The starting design is an antibody Fv modelled against the RlpA-like double-psi beta-barrel domain-containing protein from Metarhizium.

Target: MYSITTAVAAILALTLTAKAQTISGQFTHYDIGLVACGETHDNTEMVAAISKDRFGPSTTLCGRKLRIHYEDKSAEVTIVDSCQDCSSSSLDLSPAAFTALVGSHEPGRVDGTWEFI

Starting design: VH: DVQLQESGPSLVKPSQTLSLTCSVTGDSITYNSWSWIRKFPGNRLEYMGYVRNIRRFFYNPSLKSRISITRDTSKNQYYLDLNSVTTEDTATYYCANGALDYWGQGTLVTVSA VL: DIVLTQSPATLSVTPGNSVSLSCRASQSVGDDLHWYQQKSHESPRLLIKYASRRASGIPSRFRGRGRGTRFRLSINSVETEDFGMYFCQQHDDILKTFGGGTKLEIK

Predicted complex (target, then binder):
Amino acid sequence: MYSITTAVAAILALTLTAKAQTISGQFTHYDIGLVACGETHDNTEMVAAISKDRFGPSTTLCGRKLRIHYEDKSAEVTIVDSCQDCSSSSLDLSPAAFTALVGSHEPGRVDGTWEFI
Amino acid sequence: DVQLQESGPSLVKPSQTLSLTCSVTGDSITYNSWSWIRKFPGNRLEYMGYVRNIRRFFYNPSLKSRISITRDTSKNQYYLDLNSVTTEDTATYYCANGALDYWGQGTLVTVSA
Amino acid sequence: DIVLTQSPATLSVTPGNSVSLSCRASQSVGDDLHWYQQKSHESPRLLIKYASRRASGIPSRFRGRGRGTRFRLSINSVETEDFGMYFCQQHDDILKTFGGGTKLEIK
Repeated sequence: MYSITTAVAAILALTLTAKAQTISGQFTHYDIGLVACGETHDNTEMVAAISKDRFGPSTTLCGRKLRIHYEDKSAEVTIVDSCQDCSSSSLDLSPAAFTALVGSHEPGRVDGTWEFI
Repeated sequence: DVQLQESGPSLVKPSQTLSLTCSVTGDSITYNSWSWIRKFPGNRLEYMGYVRNIRRFFYNPSLKSRISITRDTSKNQYYLDLNSVTTEDTATYYCANGALDYWGQGTLVTVSA
Repeated sequence: DIVLTQSPATLSVTPGNSVSLSCRASQSVGDDLHWYQQKSHESPRLLIKYASRRASGIPSRFRGRGRGTRFRLSINSVETEDFGMYFCQQHDDILKTFGGGTKLEIK
């Protein structure tokens, strides 16, 4: 009885760790408008573009959420767009999302981490 | 498929501005970023920069004071302006998408007195 | 800037033989390293993306491998249409850079 309970807890812990795999990369910001997911968004929304290689040829990631981290701050963003100039580990954030993490737009690019949720 | 075509002068005099147009078909330039690259005699390729929108662009630091990349979404075109050219700017100029998987045919620009 | 160093500068080969081209990055680029072919009077053609993924329509005789700072492009049984310049390109940094190229020529 106890051995089975211990194994289930270990499996759940490993599963949660795998799902929260953190990616280190760079964040930039851009003006939002008509985006690859086919909708129009604006600069006040918490949205982002993900690299072309991750976005792929379809809209499968549209609406998928990311948690983004910078120093001691975190925020949630929704994938709405593709970024062709981005590396696989970088995100192009809405002005609102960038400001929520960084506090201003004065830095054009910062180092941060993010994961799928 | 996305197609890109460069157009502009093939001969520019030193100290003038080199201005090129890239016409894009098969995609809207409203989405994503669009690049310029040049190839010098001797096969050296240099990434010049990209434009995504008015807030988001990048210029190679070696060209930063001389280069401007702009777009006109109503014409589905984007542009390269390179100021104060010298003979060292003689190259084949390419436009390409941000991911660099679609390229124009290239246009040779000679800078000569 | 991330410097990409390609070797050899020139590679002479008899058609039917296999070759390997090298690209070394001055710092890690993960797998964000891509290979282009450029024949005379043509634009660059993407061969391999993300170190090892063949672009659409690229023959299986082209294979890429590597990660971090060391990358190779292999061409198995070189064909006459394969002669030309080969460039590596990194997309990890905002400033994209290219290697100096390897010229593949008939022996």

Binder residues are marked HC (heavy chain) or LC (light chain), and unmarked residues belong to the target. Numbering runs sequentially along each chain. All structures and binding effects here are computed, not measured, and may be mistaken.

The Fv sits on an acidic surface. HC R52, HC R55 and HC R56 in CDR-H2 form salt bridges with D31, D81, D85 and D92, while CDR-H3 hydrogen-bonds to Q84. The light chain reaches D53, R109 and the loop from Q84 to S88. Each candidate is made from, and compared with, the current lead, initially this design.

## Candidate 1

Q: What is the verdict on HC A99S with LC I94Y: help, hindrance or neither?

A: Neither, by prediction, so the lead stays. In CDR-H3, serine keeps the backbone hydrogen bond to Q84 and trades packing there for a hydrogen bond to K52. In CDR-L3, tyrosine only grazes R109, against which isoleucine packs.

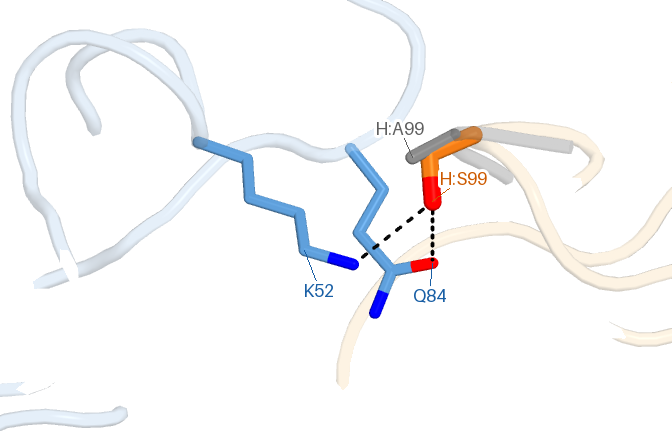
HC A99S near K52 and Q84, with the old side chain gray, the new one orange and target residues blue. Only one of the repeated predictions is pictured each time, with dashes for its possible hydrogen bonds; a bond that most other predictions lack is treated as absent in the text.

## Candidate 2

Q: If HC R52Y and LC H91L were adopted, would they be worth keeping?

A: No, predicted binding declines steeply, and the model cannot place the binder reliably. Tyrosine cannot reproduce the arginine's salt bridges to D81 and D92, nor leucine the CDR-L3 histidine's hydrogen bonds to the Q84 and D85 backbone. Either loss could contribute.

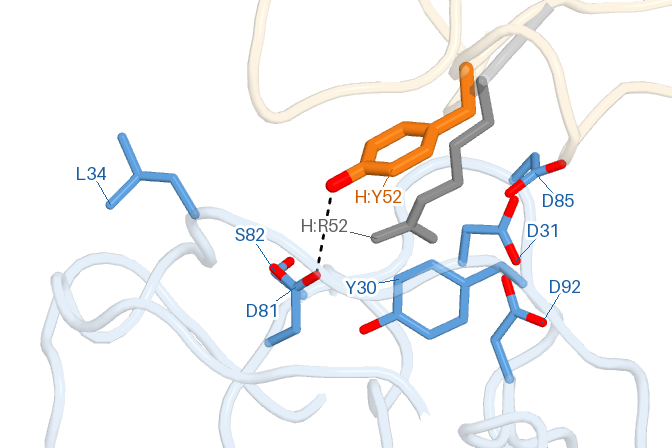
HC R52Y amid Y30, D81, S82 and D92.

## Candidate 3

Q: Is the variant with HC Y31F and HC N97D predicted to be the better binder?

A: No, it is comparable and is not adopted. Phenylalanine in CDR-H1 rests on L34 as tyrosine does. Aspartate keeps the hydrogen bond to Q84 and adds a salt bridge to K52, but HC N32 loses its bond to the Q84 backbone.

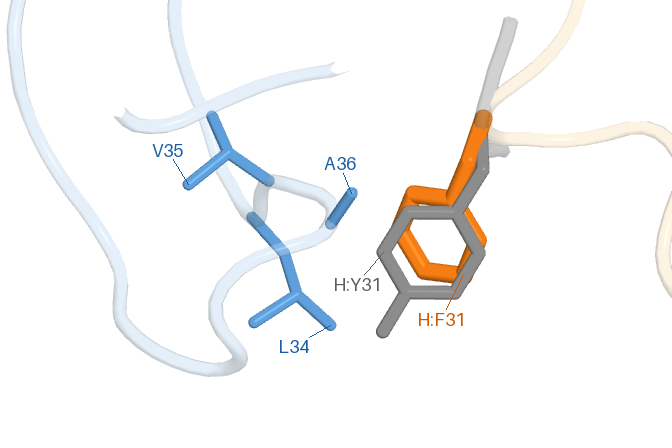
HC Y31F beside L34, V35 and A36.

## Candidate 4

Q: Would you keep HC S33H or drop it?

A: Drop it; predicted binding suffers badly, and no dependable pose emerges. The small CDR-H1 serine packs against D85 and hydrogen-bonds to it. A histidine ring is probably too bulky for that space.

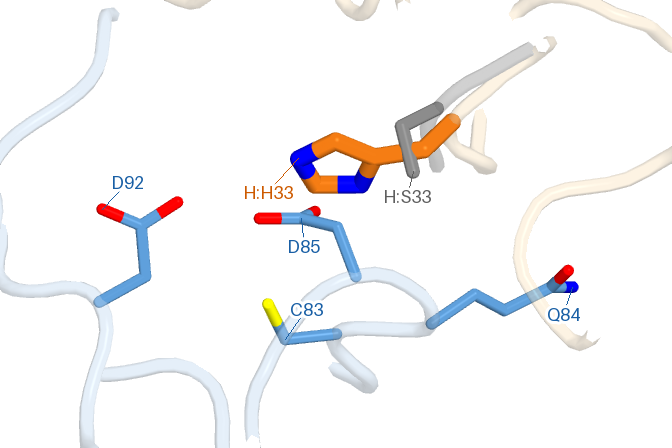
HC S33H laid onto the earlier design's pose, near Q84 and D85.

## Candidate 5

Q: Is LC Y50N with LC H91F expected to enhance affinity, reduce it or leave it alone?

A: Enhance it, and this becomes the current lead. In CDR-L2, asparagine adds a hydrogen bond to D53, where tyrosine only packs. Phenylalanine gives up histidine's backbone bonds and settles against S87. HC R55 also gains contact with H29 and H105, while HC N32 loses a bond to Q84. The credit cannot be divided between the substitutions.

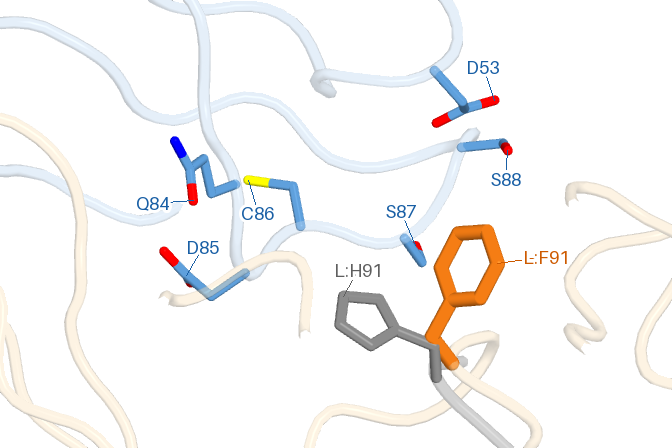
LC H91F near D53, Q84, D85 and S87.

## Candidate 6

Q: Does HC Y50L with HC A99Q impair binding?

A: No, predicted binding is left intact, and the lead is unchanged. Leucine in CDR-H2 still touches D85 but lacks tyrosine's hydrogen bond. Glutamine keeps alanine's packing on K52 and Q84, though its backbone bond goes, as do the links from HC N97 to Q84 and HC D101 to K52. The contacts do not explain why these losses are tolerated.

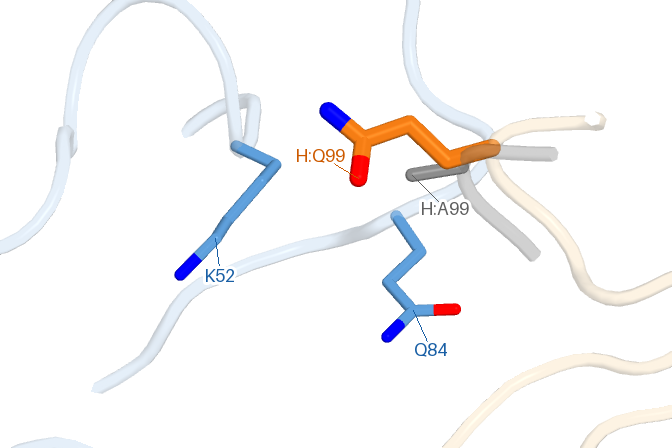
HC A99Q beside K52 and Q84.

## Candidate 7

Q: Do HC R52K and HC G98E help, hinder or do neither?

A: They are a major predicted hindrance, leaving the binding pose uncertain. Lysine keeps the charge but lacks the forked tip with which arginine can engage both D81 and D92. Glutamate adds bulk and negative charge where the CDR-H3 glycine's backbone bonds to Q84. Either could be responsible.

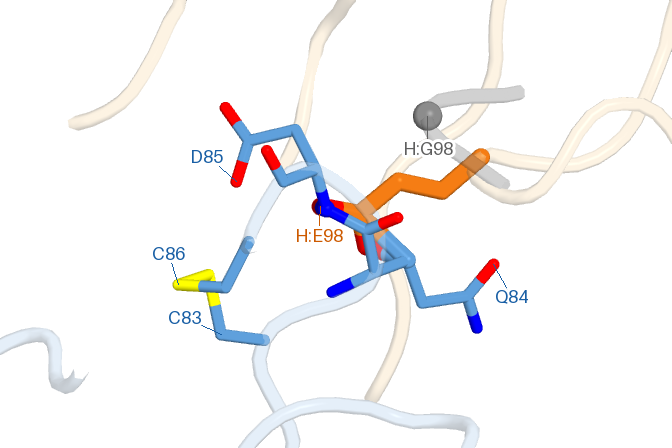
HC G98E near C83, Q84, D85 and C86.

## Candidate 8

Q: Would HC R52L be worth keeping?

A: No, predicted binding declines. Leucine still lies against Y30 but forfeits the salt bridges to D81 and D92, and HC R55 loses touch with H29, Y30 and H105. This lone substitution suggests that packing cannot replace the charge.

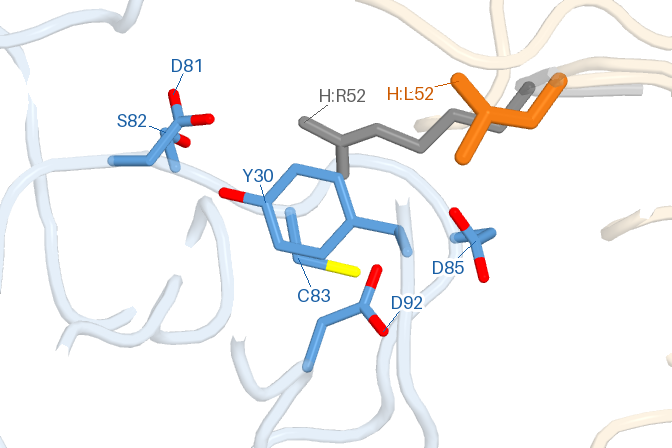
HC R52L among Y30, D81 and D92.

## Candidate 9

Q: Is HC S33N with HC N97H predicted to bind better?

A: No, far worse, with no trustworthy placement on the target. Both substitutions enlarge residues that hydrogen-bond to the same loop, at D85 and Q84 respectively. Crowding would fit the result for HC S33H, though neither substitution is isolated here.

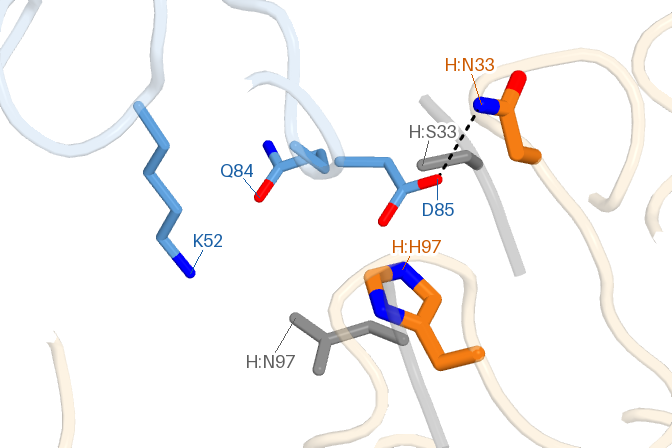
HC S33N and HC N97H around K52, Q84 and D85.

## Candidate 10

Q: Should LC F91Y with LC I94Y be kept or dropped?

A: Kept; predicted binding improves, making this the current lead. LC Y91 retains the packing on S87, and its added hydroxyl bonds to D53. LC Y94 lies against R109, as isoleucine does. The new bond is a plausible cause, especially since the earlier pair containing LC I94Y was neutral, but both tyrosines may contribute.

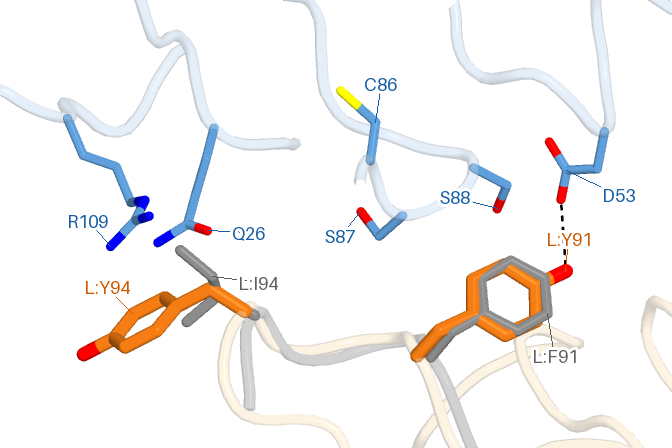
LC F91Y and LC I94Y with D53, S87 and R109.

## Candidate 11

Q: How would you classify the predicted effect of HC R55D with HC N97Q?

A: Strongly affinity-reducing. Arginine pairs with D31, bonds to H105 and packs along H29 and Y30. Aspartate loses all this and puts a negative charge beside D31, a likely source of repulsion. Glutamine touches Q84 without asparagine's hydrogen bond, which may add to the cost.

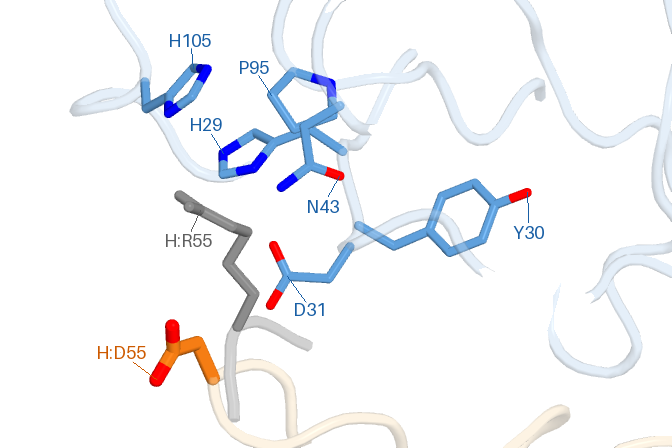
HC R55D near H29, Y30, D31 and H105.

## Candidate 12

Q: Does HC Y50T impair binding?

A: No, it improves predicted binding and becomes the current lead. Threonine keeps contact with D85 without tyrosine's hydrogen bond. HC Y31 gains packing on G33, while HC S33 stops packing on D85. A smaller side chain may let the loops settle better, but the contacts do not clearly explain the gain.

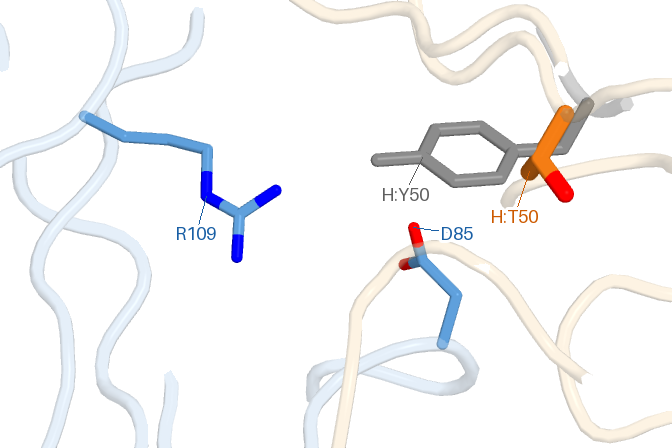
HC Y50T with D85 and R109.

## Candidate 13

Q: What is the verdict on LC N50Y with LC Y94I?

A: A large hindrance in the model, although both restore starting residues. LC Y50 bonds to D53 just as asparagine does. Isoleucine keeps R109 and gains a backbone bond to Q26, but loses the ring's packing across Q26 and T28. HC N97 and HC A99 lose their bonds to Q84, while LC Y91 gains one. The interface seems to shift, and either substitution could be the cause.

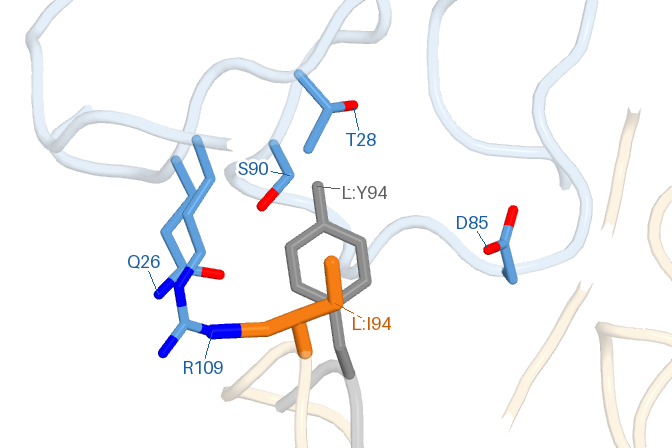
LC Y94I near Q26, T28 and R109.

## Candidate 14

Q: Would HC R55I with LC Y94F be worth adopting?

A: Not especially; predicted binding barely changes, so the lead stays. Isoleucine keeps the packing along H29, Y30 and D31 but loses the salt bridge and the contacts with P95 and H105. Phenylalanine covers Q26, T28 and R109 like tyrosine. Both the charge and the hydroxyl appear dispensable in this pairing.

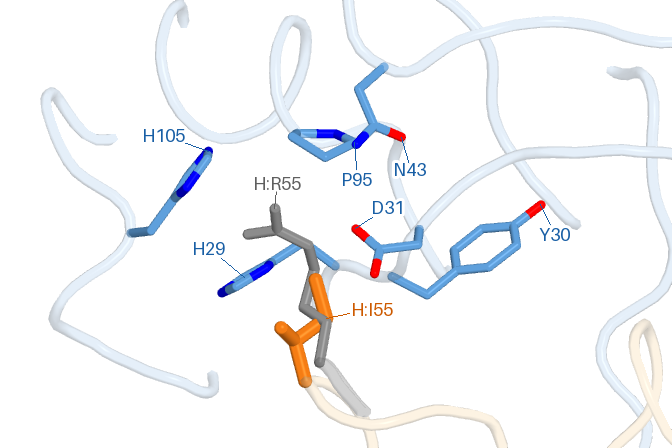
HC R55I beside H29, Y30 and D31.

## Candidate 15

Q: Is HC Y31M with HC R55Q predicted to be the better binder?

A: No, it is comparable and is not carried forward. Methionine packs on L34 and V35 instead of G33 and L34. Glutamine touches only D31, and HC R52 loses its links to S82 and D92. Again, a neutral residue at HC 55 seems tolerable.

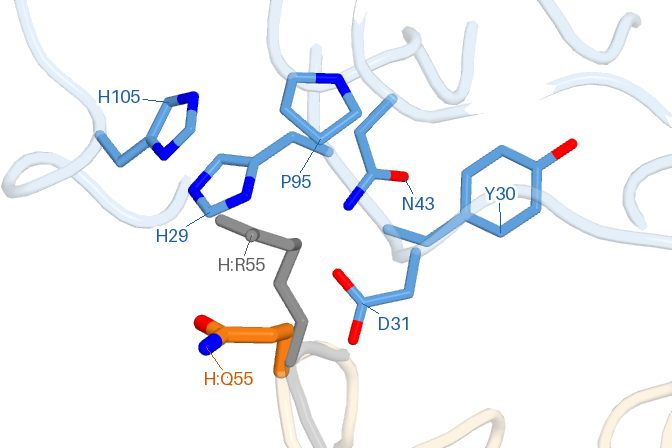
HC R55Q near Y30, D31 and H105.

## Candidate 16

Q: Would you keep HC R52V or drop it?

A: Drop it; predicted binding suffers. Short, nonpolar valine only brushes Y30 and D85, losing the salt bridges to D81 and D92 and the bond to the S82 backbone. As with leucine, the missing charge is the likely cost.

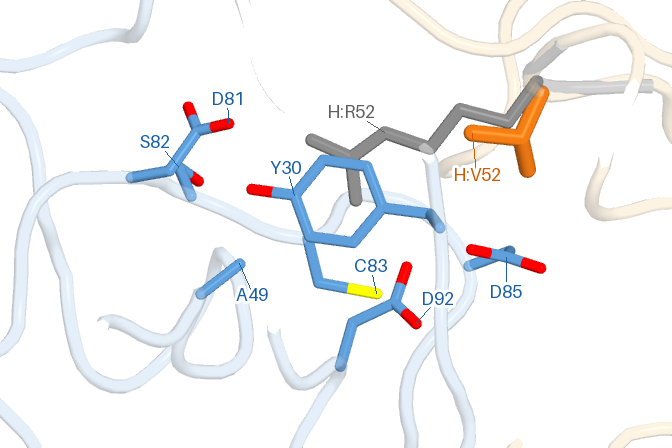
HC R52V amid Y30, D81, S82, D85 and D92.

## Candidate 17

Q: Is HC N97H with LC Y94D predicted to be affinity-enhancing, affinity-reducing or neutral?

A: Sharply affinity-reducing, so the lead stays. Histidine touches Q84 without asparagine's hydrogen bond, and HC G98 and HC A99 lose their backbone bonds to it too. Aspartate gains a salt bridge to R109 but gives up the packing on Q26 and T28. The new charge pair apparently cannot offset the combined losses.

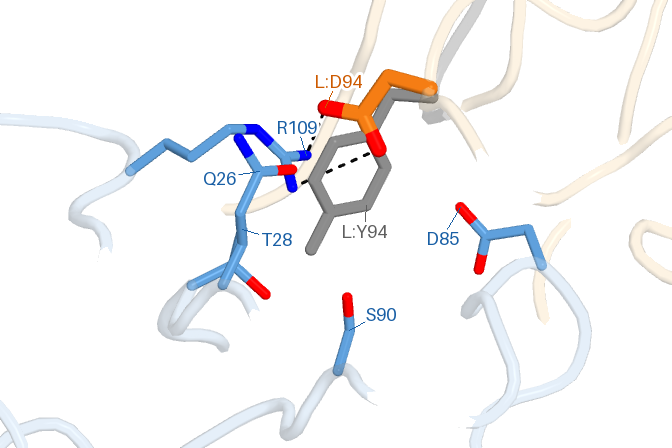
LC Y94D near Q26, T28 and R109.

## What the target wants

The best design is candidate 12, which carries HC Y50T, LC Y50N, LC H91Y and LC I94Y. It is predicted to bind far better than the start, with a confidently modelled interface.

Final design: VH: DVQLQESGPSLVKPSQTLSLTCSVTGDSITYNSWSWIRKFPGNRLEYMGTVRNIRRFFYNPSLKSRISITRDTSKNQYYLDLNSVTTEDTATYYCANGALDYWGQGTLVTVSA VL: DIVLTQSPATLSVTPGNSVSLSCRASQSVGDDLHWYQQKSHESPRLLIKNASRRASGIPSRFRGRGRGTRFRLSINSVETEDFGMYFCQQYDDYLKTFGGGTKLEIK

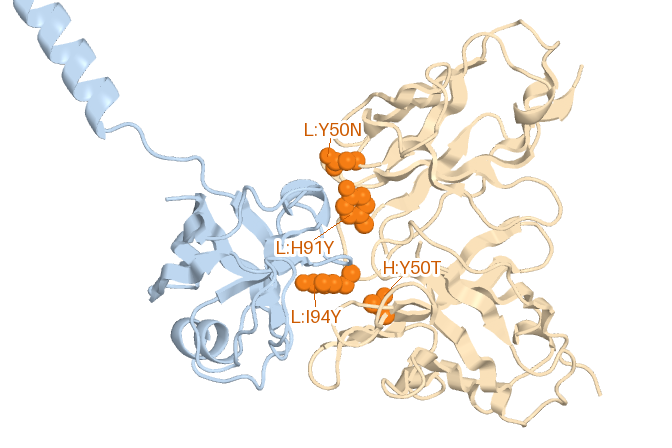
The whole final complex, with the target pale blue, the binder pale orange and side chains that differ from the start as orange spheres.

The predictions favor arginine at HC 52, facing D81 and D92; every candidate replacing it fares worse. HC R56 pairs with D85 and D92 but is never varied. Around Q84 and D85, they favor compact residues: serine at HC 33, threonine at HC 50, asparagine or aspartate at HC 97, and glycine at HC 98. On the light chain, the favored combination has LC N50 and LC Y91 hydrogen-bonding to D53, with an aromatic ring at LC 94 across Q26, T28 and R109.

HC 31 accepts other hydrophobic side chains, and HC 55 and HC 99 accept some neutral replacements. The predictions argue against bulk at HC 33 and nonpolar residues at HC 52. On the weaker evidence of paired substitutions, they also argue against acid at HC 55 or HC 98, histidine at HC 97 and losing the ring at LC 94.